The binder, a nanobody, covers a helical face of a glutaredoxin family protein from Bacilli, along with the neighbouring strands and a loop. This surface has a hydrophobic centre and a largely acidic rim.

Target: MKVLFYTKDHCSLCDDAMAFLYMLERDFHFDIEERDIYTNDTWLAEYQLRIPVVEVNGEQLDCEGMSYEALADLLKRAAHE

Starting nanobody: QLQLVESGGGLVQAGGSMRLSCAASGSISNSLGGWHRQAPGKQRELVAAISIHIIFYDDSVKGRFTISRDNTKNTVYLQMNSLKVEDTAVYYCARIIREHLKRYTYWGQGTQVTVSS

The predicted pose of the binder on its target:
Amino acid sequence: MKVLFYTKDHCSLCDDAMAFLYMLERDFHFDIEERDIYTNDTWLAEYQLRIPVVEVNGEQLDCEGMSYEALADLLKRAAHE
Amino acid sequence: QLQLVESGGGLVQAGGSMRLSCAASGSISNSLGGWHRQAPGKQRELVAAISIHIIFYDDSVKGRFTISRDNTKNTVYLQMNSLKVEDTAVYYCARIIREHLKRYTYWGQGTQVTVSS
Repeated sequence: MKVLFYTKDHCSLCDDAMAFLYMLERDFHFDIEERDIYTNDTWLAEYQLRIPVVEVNGEQLDCEGMSYEALADLLKRAAHE
Repeated sequence: QLQLVESGGGLVQAGGSMRLSCAASGSISNSLGGWHRQAPGKQRELVAAISIHIIFYDDSVKGRFTISRDNTKNTVYLQMNSLKVEDTAVYYCARIIREHLKRYTYWGQGTQVTVSS
């Protein structure tokens, strides 16, 4: 399963989300594609107020909903699809 | 290349305590730190992890183990209390560093923890 991770340098909330993904590797198999929003104008426009954003199979979880439990639930849904 | 040096392992009686240390050769201020263990015949498993804001424990060690860090010494610690025979394993520290859209995991050499009944 492929996990898209919209992020930037110097983002403590992004570091927290990556820590959650590291812990979840115990229960799920996935590959992370990190996307630095400052390298792409479309990503910057879409995500600059929302990072960190995790996307799996078109479903997104952003900074307002980011937690270990929410990420686990997202990955569980993706694994059943 | 980051080097990790583990210390503090050894033999301890059940119910005892032990502190493991993992010193890094360079700055780790924003890295994710973790401790894994591997018992004979089992897969390596995550025991505890620490970042700036987050501390994680496997259910098997919650309430008994405490992970902490000292960024001025580039060191992560694992305080192990109320040790059980089931905690017997080789303990490995790990650091995860993100650089230029890549994730790098560095491992220590491993330190044996043996809990005798």

Numbering is sequential along each chain, not an antibody scheme. At the start, binder L32, H36, L46, A49 and I96 surround target Y22. CDR2 lies across target D16, F20, M23 and R26, while CDR3 reaches target M18 and nearby acids. Every structure and outcome here is a computed prediction, not a laboratory measurement. All mutations are in the binder, and each mutant is compared with the baseline, the best design so far.

## Mutant 1

Binder H53 hydrogen-bonds to target D16, and L101 rests against target D36. What do H53->R and L101->I do?

Result: Predicted binding improves, and this becomes the baseline. R53 forms a salt bridge with target D16 and a hydrogen bond to target S12, while I101 stays against target D36. The charge pair is a plausible cause, though neither mutation is tested alone.

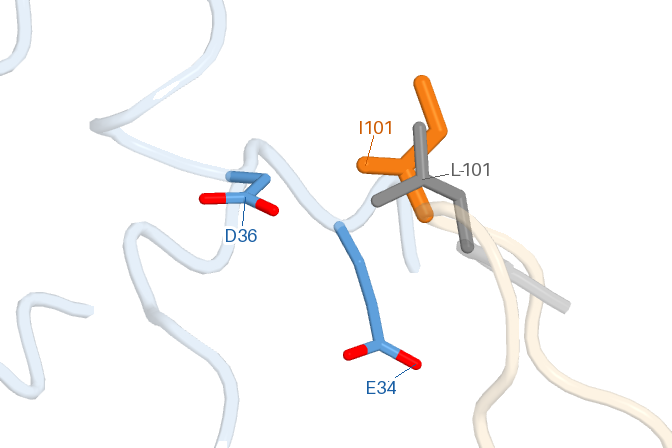
L101->I near target E34 and D36, with the old side chain gray, the new one orange and target residues blue. These views use one predicted model apiece and draw its polar contacts as dashes; the text follows the consensus of the predictions, so the two can differ.

## Mutant 2

Binder G34 grazes target Y22, and I101 contacts target D36. How do G34->F and I101->N fare?

Result: The mutant scores below the baseline and is dropped. F34 meets target Y22, and N101 adds a backbone hydrogen bond to target D9. However, binder L32 and A49 lose target Y22, suggesting that the new ring crowds them out.

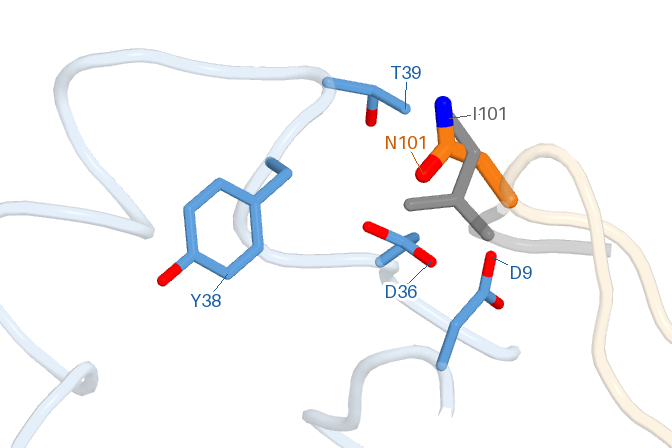
I101->N near target D9, D36, Y38 and T39, with the old binder laid onto the new pose.

## Mutant 3

Binder S31 has no steady partner, and S51 lightly touches target D16 and A19. What follows from S31->T and S51->L?

Result: Predicted binding is greatly reduced, so both serines stay. The binder cannot be placed reliably. Leucine may be too large so near the helix, but no contacts are available to confirm this.

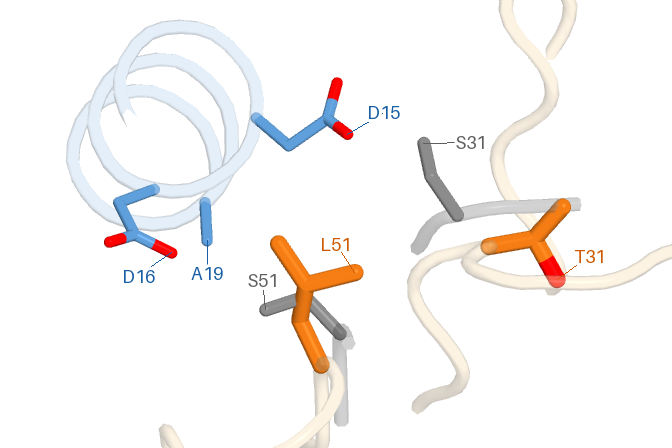
S51->L and S31->T with target D15, D16 and A19.

## Mutant 4

Binder R53 bonds to target S12 and D16, while I54 covers target D16, A19, F20 and M23. What happens with R53->S and I54->A?

Result: The pair scores far below the baseline, with no dependable binding position, and is discarded. Shortening both side chains probably sacrifices a salt bridge and hydrophobic cover together.

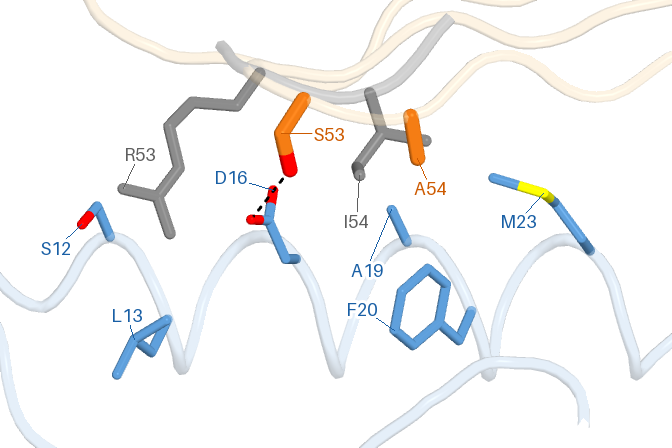
R53->S and I54->A with target S12, D16, A19, F20 and M23.

## Mutant 5

Binder R53 pairs with target D16. R98 forms salt bridges with target D15 and E34, hydrogen-bonds to target T7 and touches target M18. What about R53->H with R98->W?

Result: Predicted binding is reduced, and the baseline holds. H53 hydrogen-bonds to target D16, while W98 retains only target M18. Losing positive charges against the acidic rim is the likely cost.

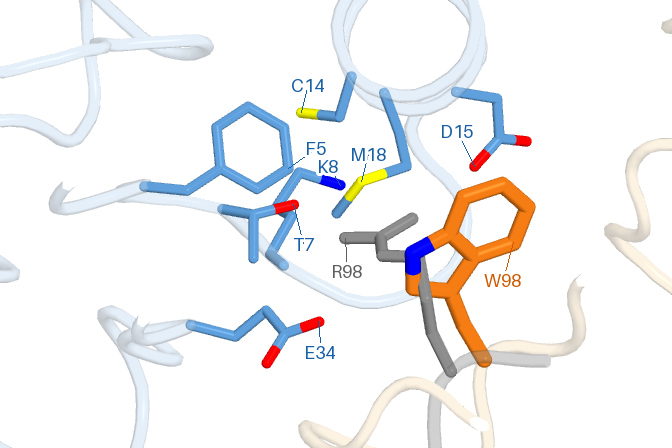
R98->W among target T7, D15, M18 and E34.

## Mutant 6

Neither binder N30 nor H100 touches the target consistently. What do N30->M and H100->N bring?

Result: The mutant scores above the baseline and replaces it. M30 only brushes target D15, and N100 target D9. Binder I101 gains a backbone hydrogen bond to target D9, while R98 loses target E34. CDR3 may settle differently, but the contacts do not clearly explain the gain.

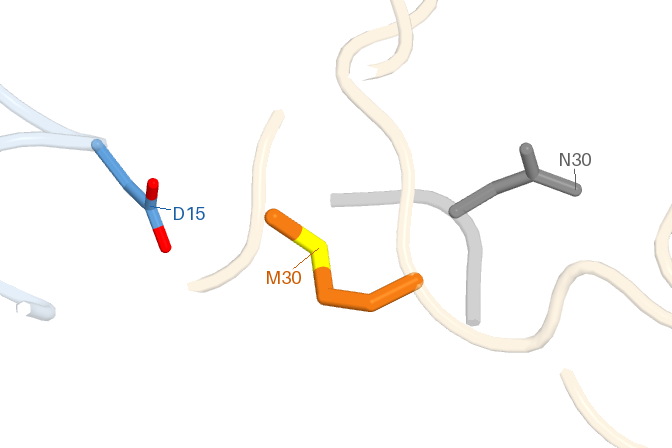
N30->M near target D15, with the old binder laid onto the new pose.

## Mutant 7

Binder R98 engages target T7, D15 and M18. R103 lies on target M18, pairs with target E25 and makes a backbone hydrogen bond to target E34. How do R98->Y and R103->N compare?

Result: Predicted binding is sharply reduced, and neither mutation is kept. No trustworthy complex emerges, plausibly because neutral residues cannot replace the salt bridges.

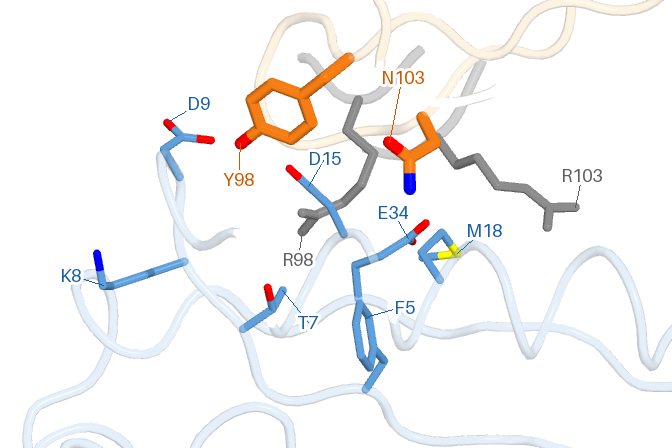
R98->Y and R103->N laid onto the earlier design's pose, near target T7, D15, M18 and E34.

## Mutant 8

Binder R98 pairs with target D15, and I101 spans target T7 to D9 and E34 to D36. What is the effect of R98->W and I101->N?

Result: This mutant scores far below the baseline and is set aside. Its placement is uncertain. Removing a charge and a hydrophobic side chain together may leave CDR3 poorly anchored.

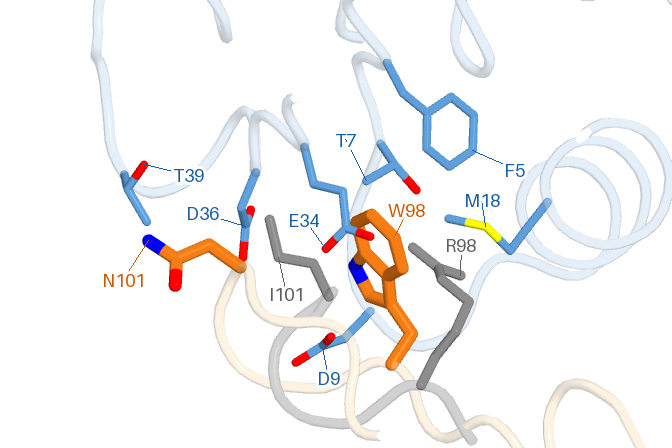
R98->W and I101->N with target T7, D9, M18, E34 and D36.

## Mutant 9

Binder L32 sits against target A19 and Y22, and R103 contacts target M18, E25 and E34. Where do L32->F and R103->I lead?

Result: Predicted binding is greatly reduced, leaving the baseline in place. The binder finds no clear position. Phenylalanine may crowd the helix, and isoleucine lacks arginine's reach and polar tip.

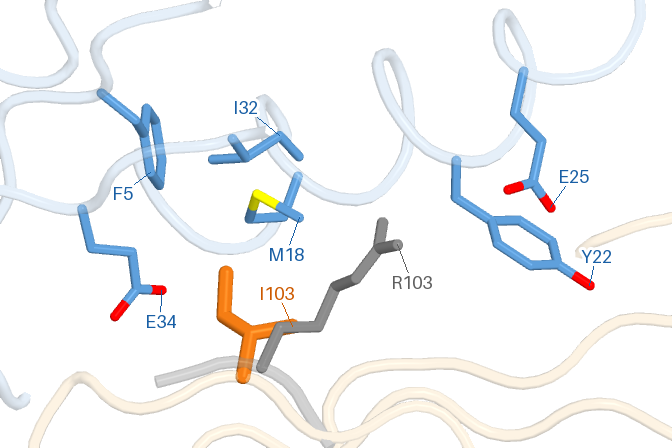
R103->I near target M18, Y22, E25 and E34.

## Mutant 10

Binder R53 bonds to target D16 and the backbone of target S12, while F56 lies over target M23 and R26. What comes of R53->N and F56->E?

Result: The mutant scores far below the baseline and is not kept. It cannot be positioned with confidence. Glutamate could in principle pair with target R26, but that apparently cannot offset losing both the ring and the arginine.

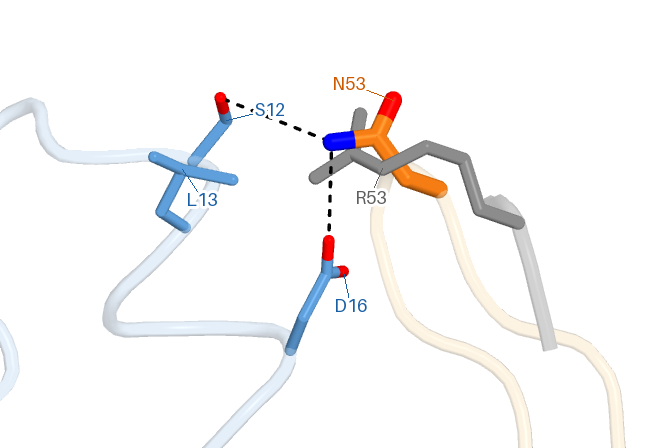
R53->N beside target S12, L13 and D16.

## Mutant 11

Binder L32 touches target A19 and Y22, and R103 meets target M18, E25 and E34. How do L32->I and R103->Y fare?

Result: Predicted binding improves, giving a new baseline. Binder I32 adds target M18. Y103 gives up target E25 but keeps target M18 and E34, reaches target F5 and hydrogen-bonds to target D15. Binder K102 also pairs with target E34. Fuller cover around the methionine may explain the gain, though either mutation could be responsible.

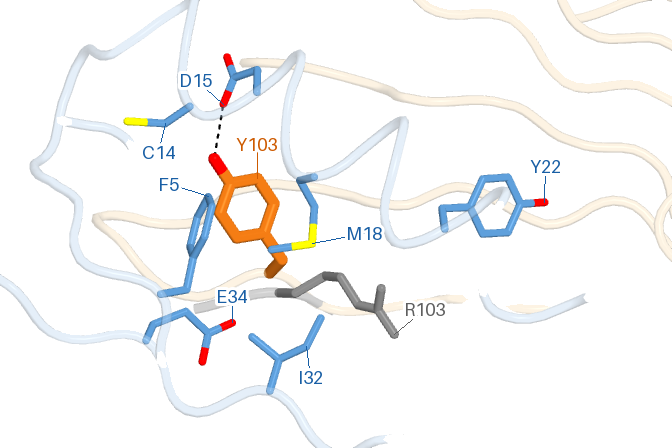
R103->Y among target F5, D15, M18 and E34.

## Mutant 12

Binder G34 skims target Y22, and Y103 contacts target F5, D15, M18 and E34. What do G34->V and Y103->K do?

Result: The pair scores far below the baseline and is dropped. K103 pairs with target E25 but keeps none of tyrosine's contacts. V34 touches target Y22 while binder I32 and A49 lose it, echoing mutant 2 and again suggesting crowding.

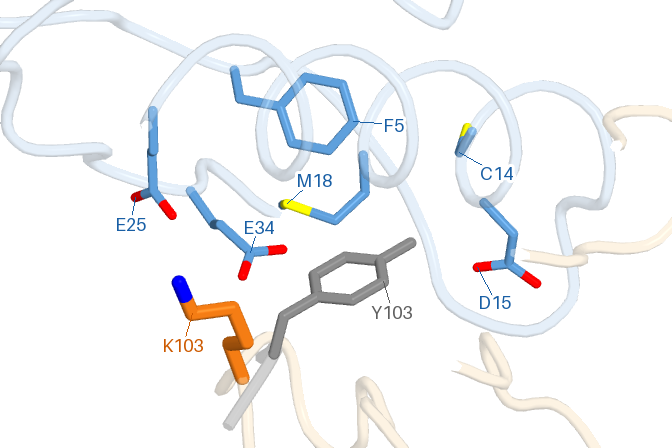
Y103->K with target F5, D15, M18, E25 and E34.

## Mutant 13

Binder Y103 still engages target F5, D15, M18 and E34, while T105 has no lasting contact. What happens with Y103->R and T105->D?

Result: The mutant scores above the baseline, and both mutations carry forward. R103 recovers its salt bridge with target E25, R98 regains target T7 and M18, and I101 regains its backbone bond to target D9. Arginine may suit the loop as a whole. D105 makes no steady contact, so any contribution from it is probably indirect.

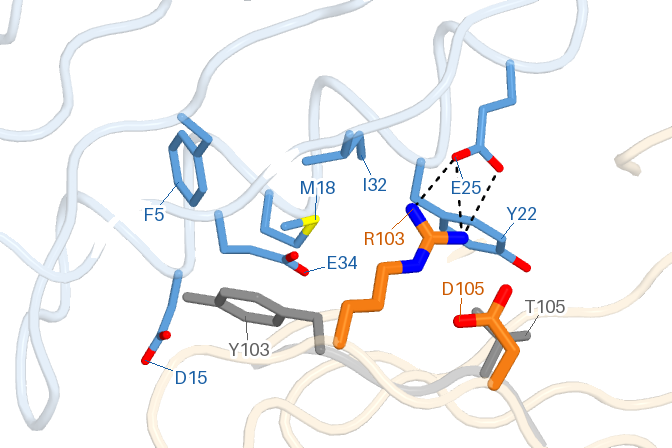
Y103->R and T105->D with target F5, D15, M18, E25 and E34.

## Mutant 14

Binder R53 meets target S12 and D16, and I101 contacts target T7, K8, D9, E34 and D36. What follows from R53->H and I101->L?

Result: Predicted binding is greatly reduced, so the baseline stands. H53 holds target D16 by a hydrogen bond instead of a salt bridge. L101 loses target T7, E34 and the backbone bond to target D9. This reverses mutant 1 and suggests that charge, side-chain branching or both matter.

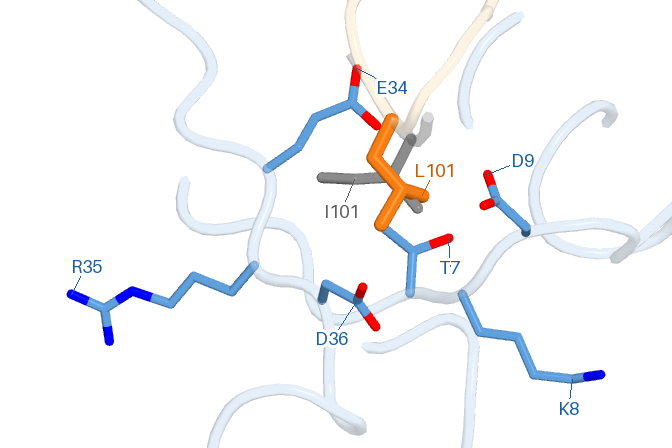
I101->L among target T7, K8, D9, E34 and D36.

## Mutant 15

Binder R53 and R103 form salt bridges with target D16 and E25, respectively. What about R53->L with R103->A?

Result: The mutant scores far below the baseline, and both arginines stay. No reliable arrangement is found, probably because neither replacement can complement the target's acids.

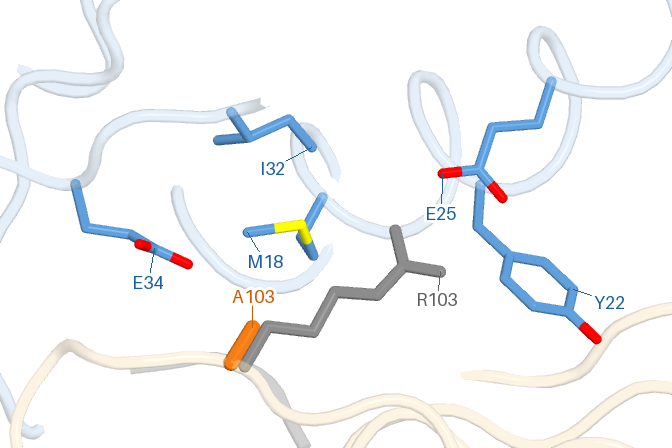
R103->A near target M18, Y22, E25 and E34.

## Mutant 16

Binder S51 just reaches target A19, and I101 lies along the target's strands and loop, with a backbone bond to target D9. How do S51->G and I101->P compare?

Result: Predicted binding is sharply reduced, and the mutant is discarded. P101 makes no steady contact, the binder shifts, and binder H36 loses its hydrogen bond to target Y22. Proline lacks a backbone NH and may distort CDR3, while glycine may loosen CDR2.

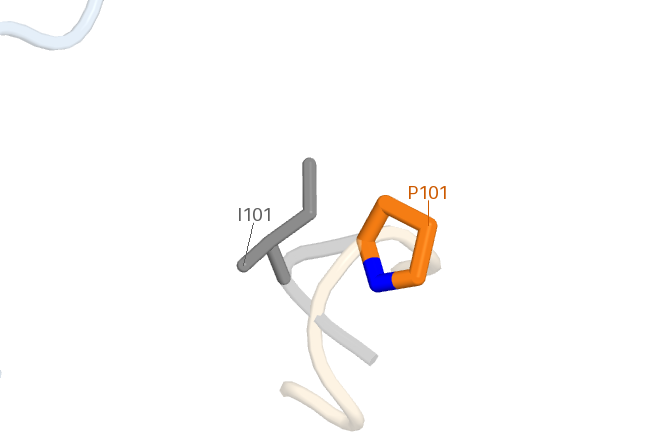
I101->P, with the old binder laid onto the new pose.

## The best design

Mutant 13 is the best overall, scoring far above the start with a confidently predicted interface. It carries N30->M, L32->I, H53->R, H100->N, L101->I and T105->D.

Final nanobody: QLQLVESGGGLVQAGGSMRLSCAASGSISMSIGGWHRQAPGKQRELVAAISIRIIFYDDSVKGRFTISRDNTKNTVYLQMNSLKVEDTAVYYCARIIRENIKRYDYWGQGTQVTVSS

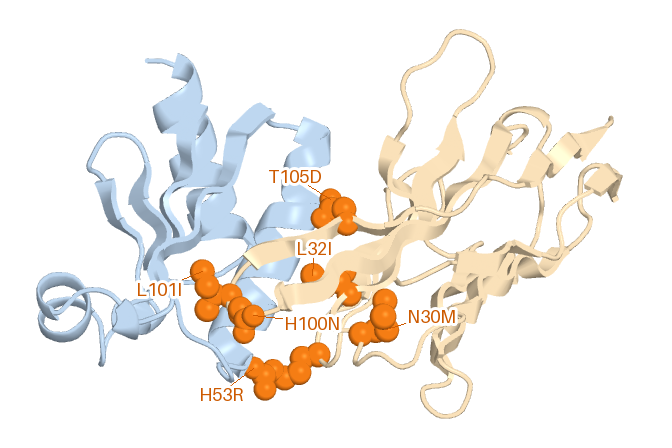
The whole final complex, with the target pale blue, the binder pale orange and side chains that differ from the start as orange spheres.

## What this target wants

The predictions favor a close-fitting hydrophobic centre. Binder I32, H36, L46, A49 and I96 enclose target Y22, with H36 supplying a hydrogen bond. Binder I54 and F56 together cover target F20, M23 and R26, and binder D58 pairs with that arginine. Of these positions, only 32, 54 and 56 are varied, so the case for the others rests on modelled contacts.

Around the rim, the predictions favor long, positive side chains: binder R53 for target D16, R98 for target D15 and R103 for target E25. Tyrosine is also workable at 103, through different contacts. At binder 101, isoleucine is favored against the target's strands and loop.

The predictions disfavor enlarging binder G34, stripping charge from 53 or 98, and putting lysine or shorter residues at 103. Mutants with a ring at 32, leucine or glycine at 51, less hydrophobic bulk at 54 or 56, or asparagine or proline at 101 also score lower. Because every mutant changes two residues, these single-position preferences remain inferences.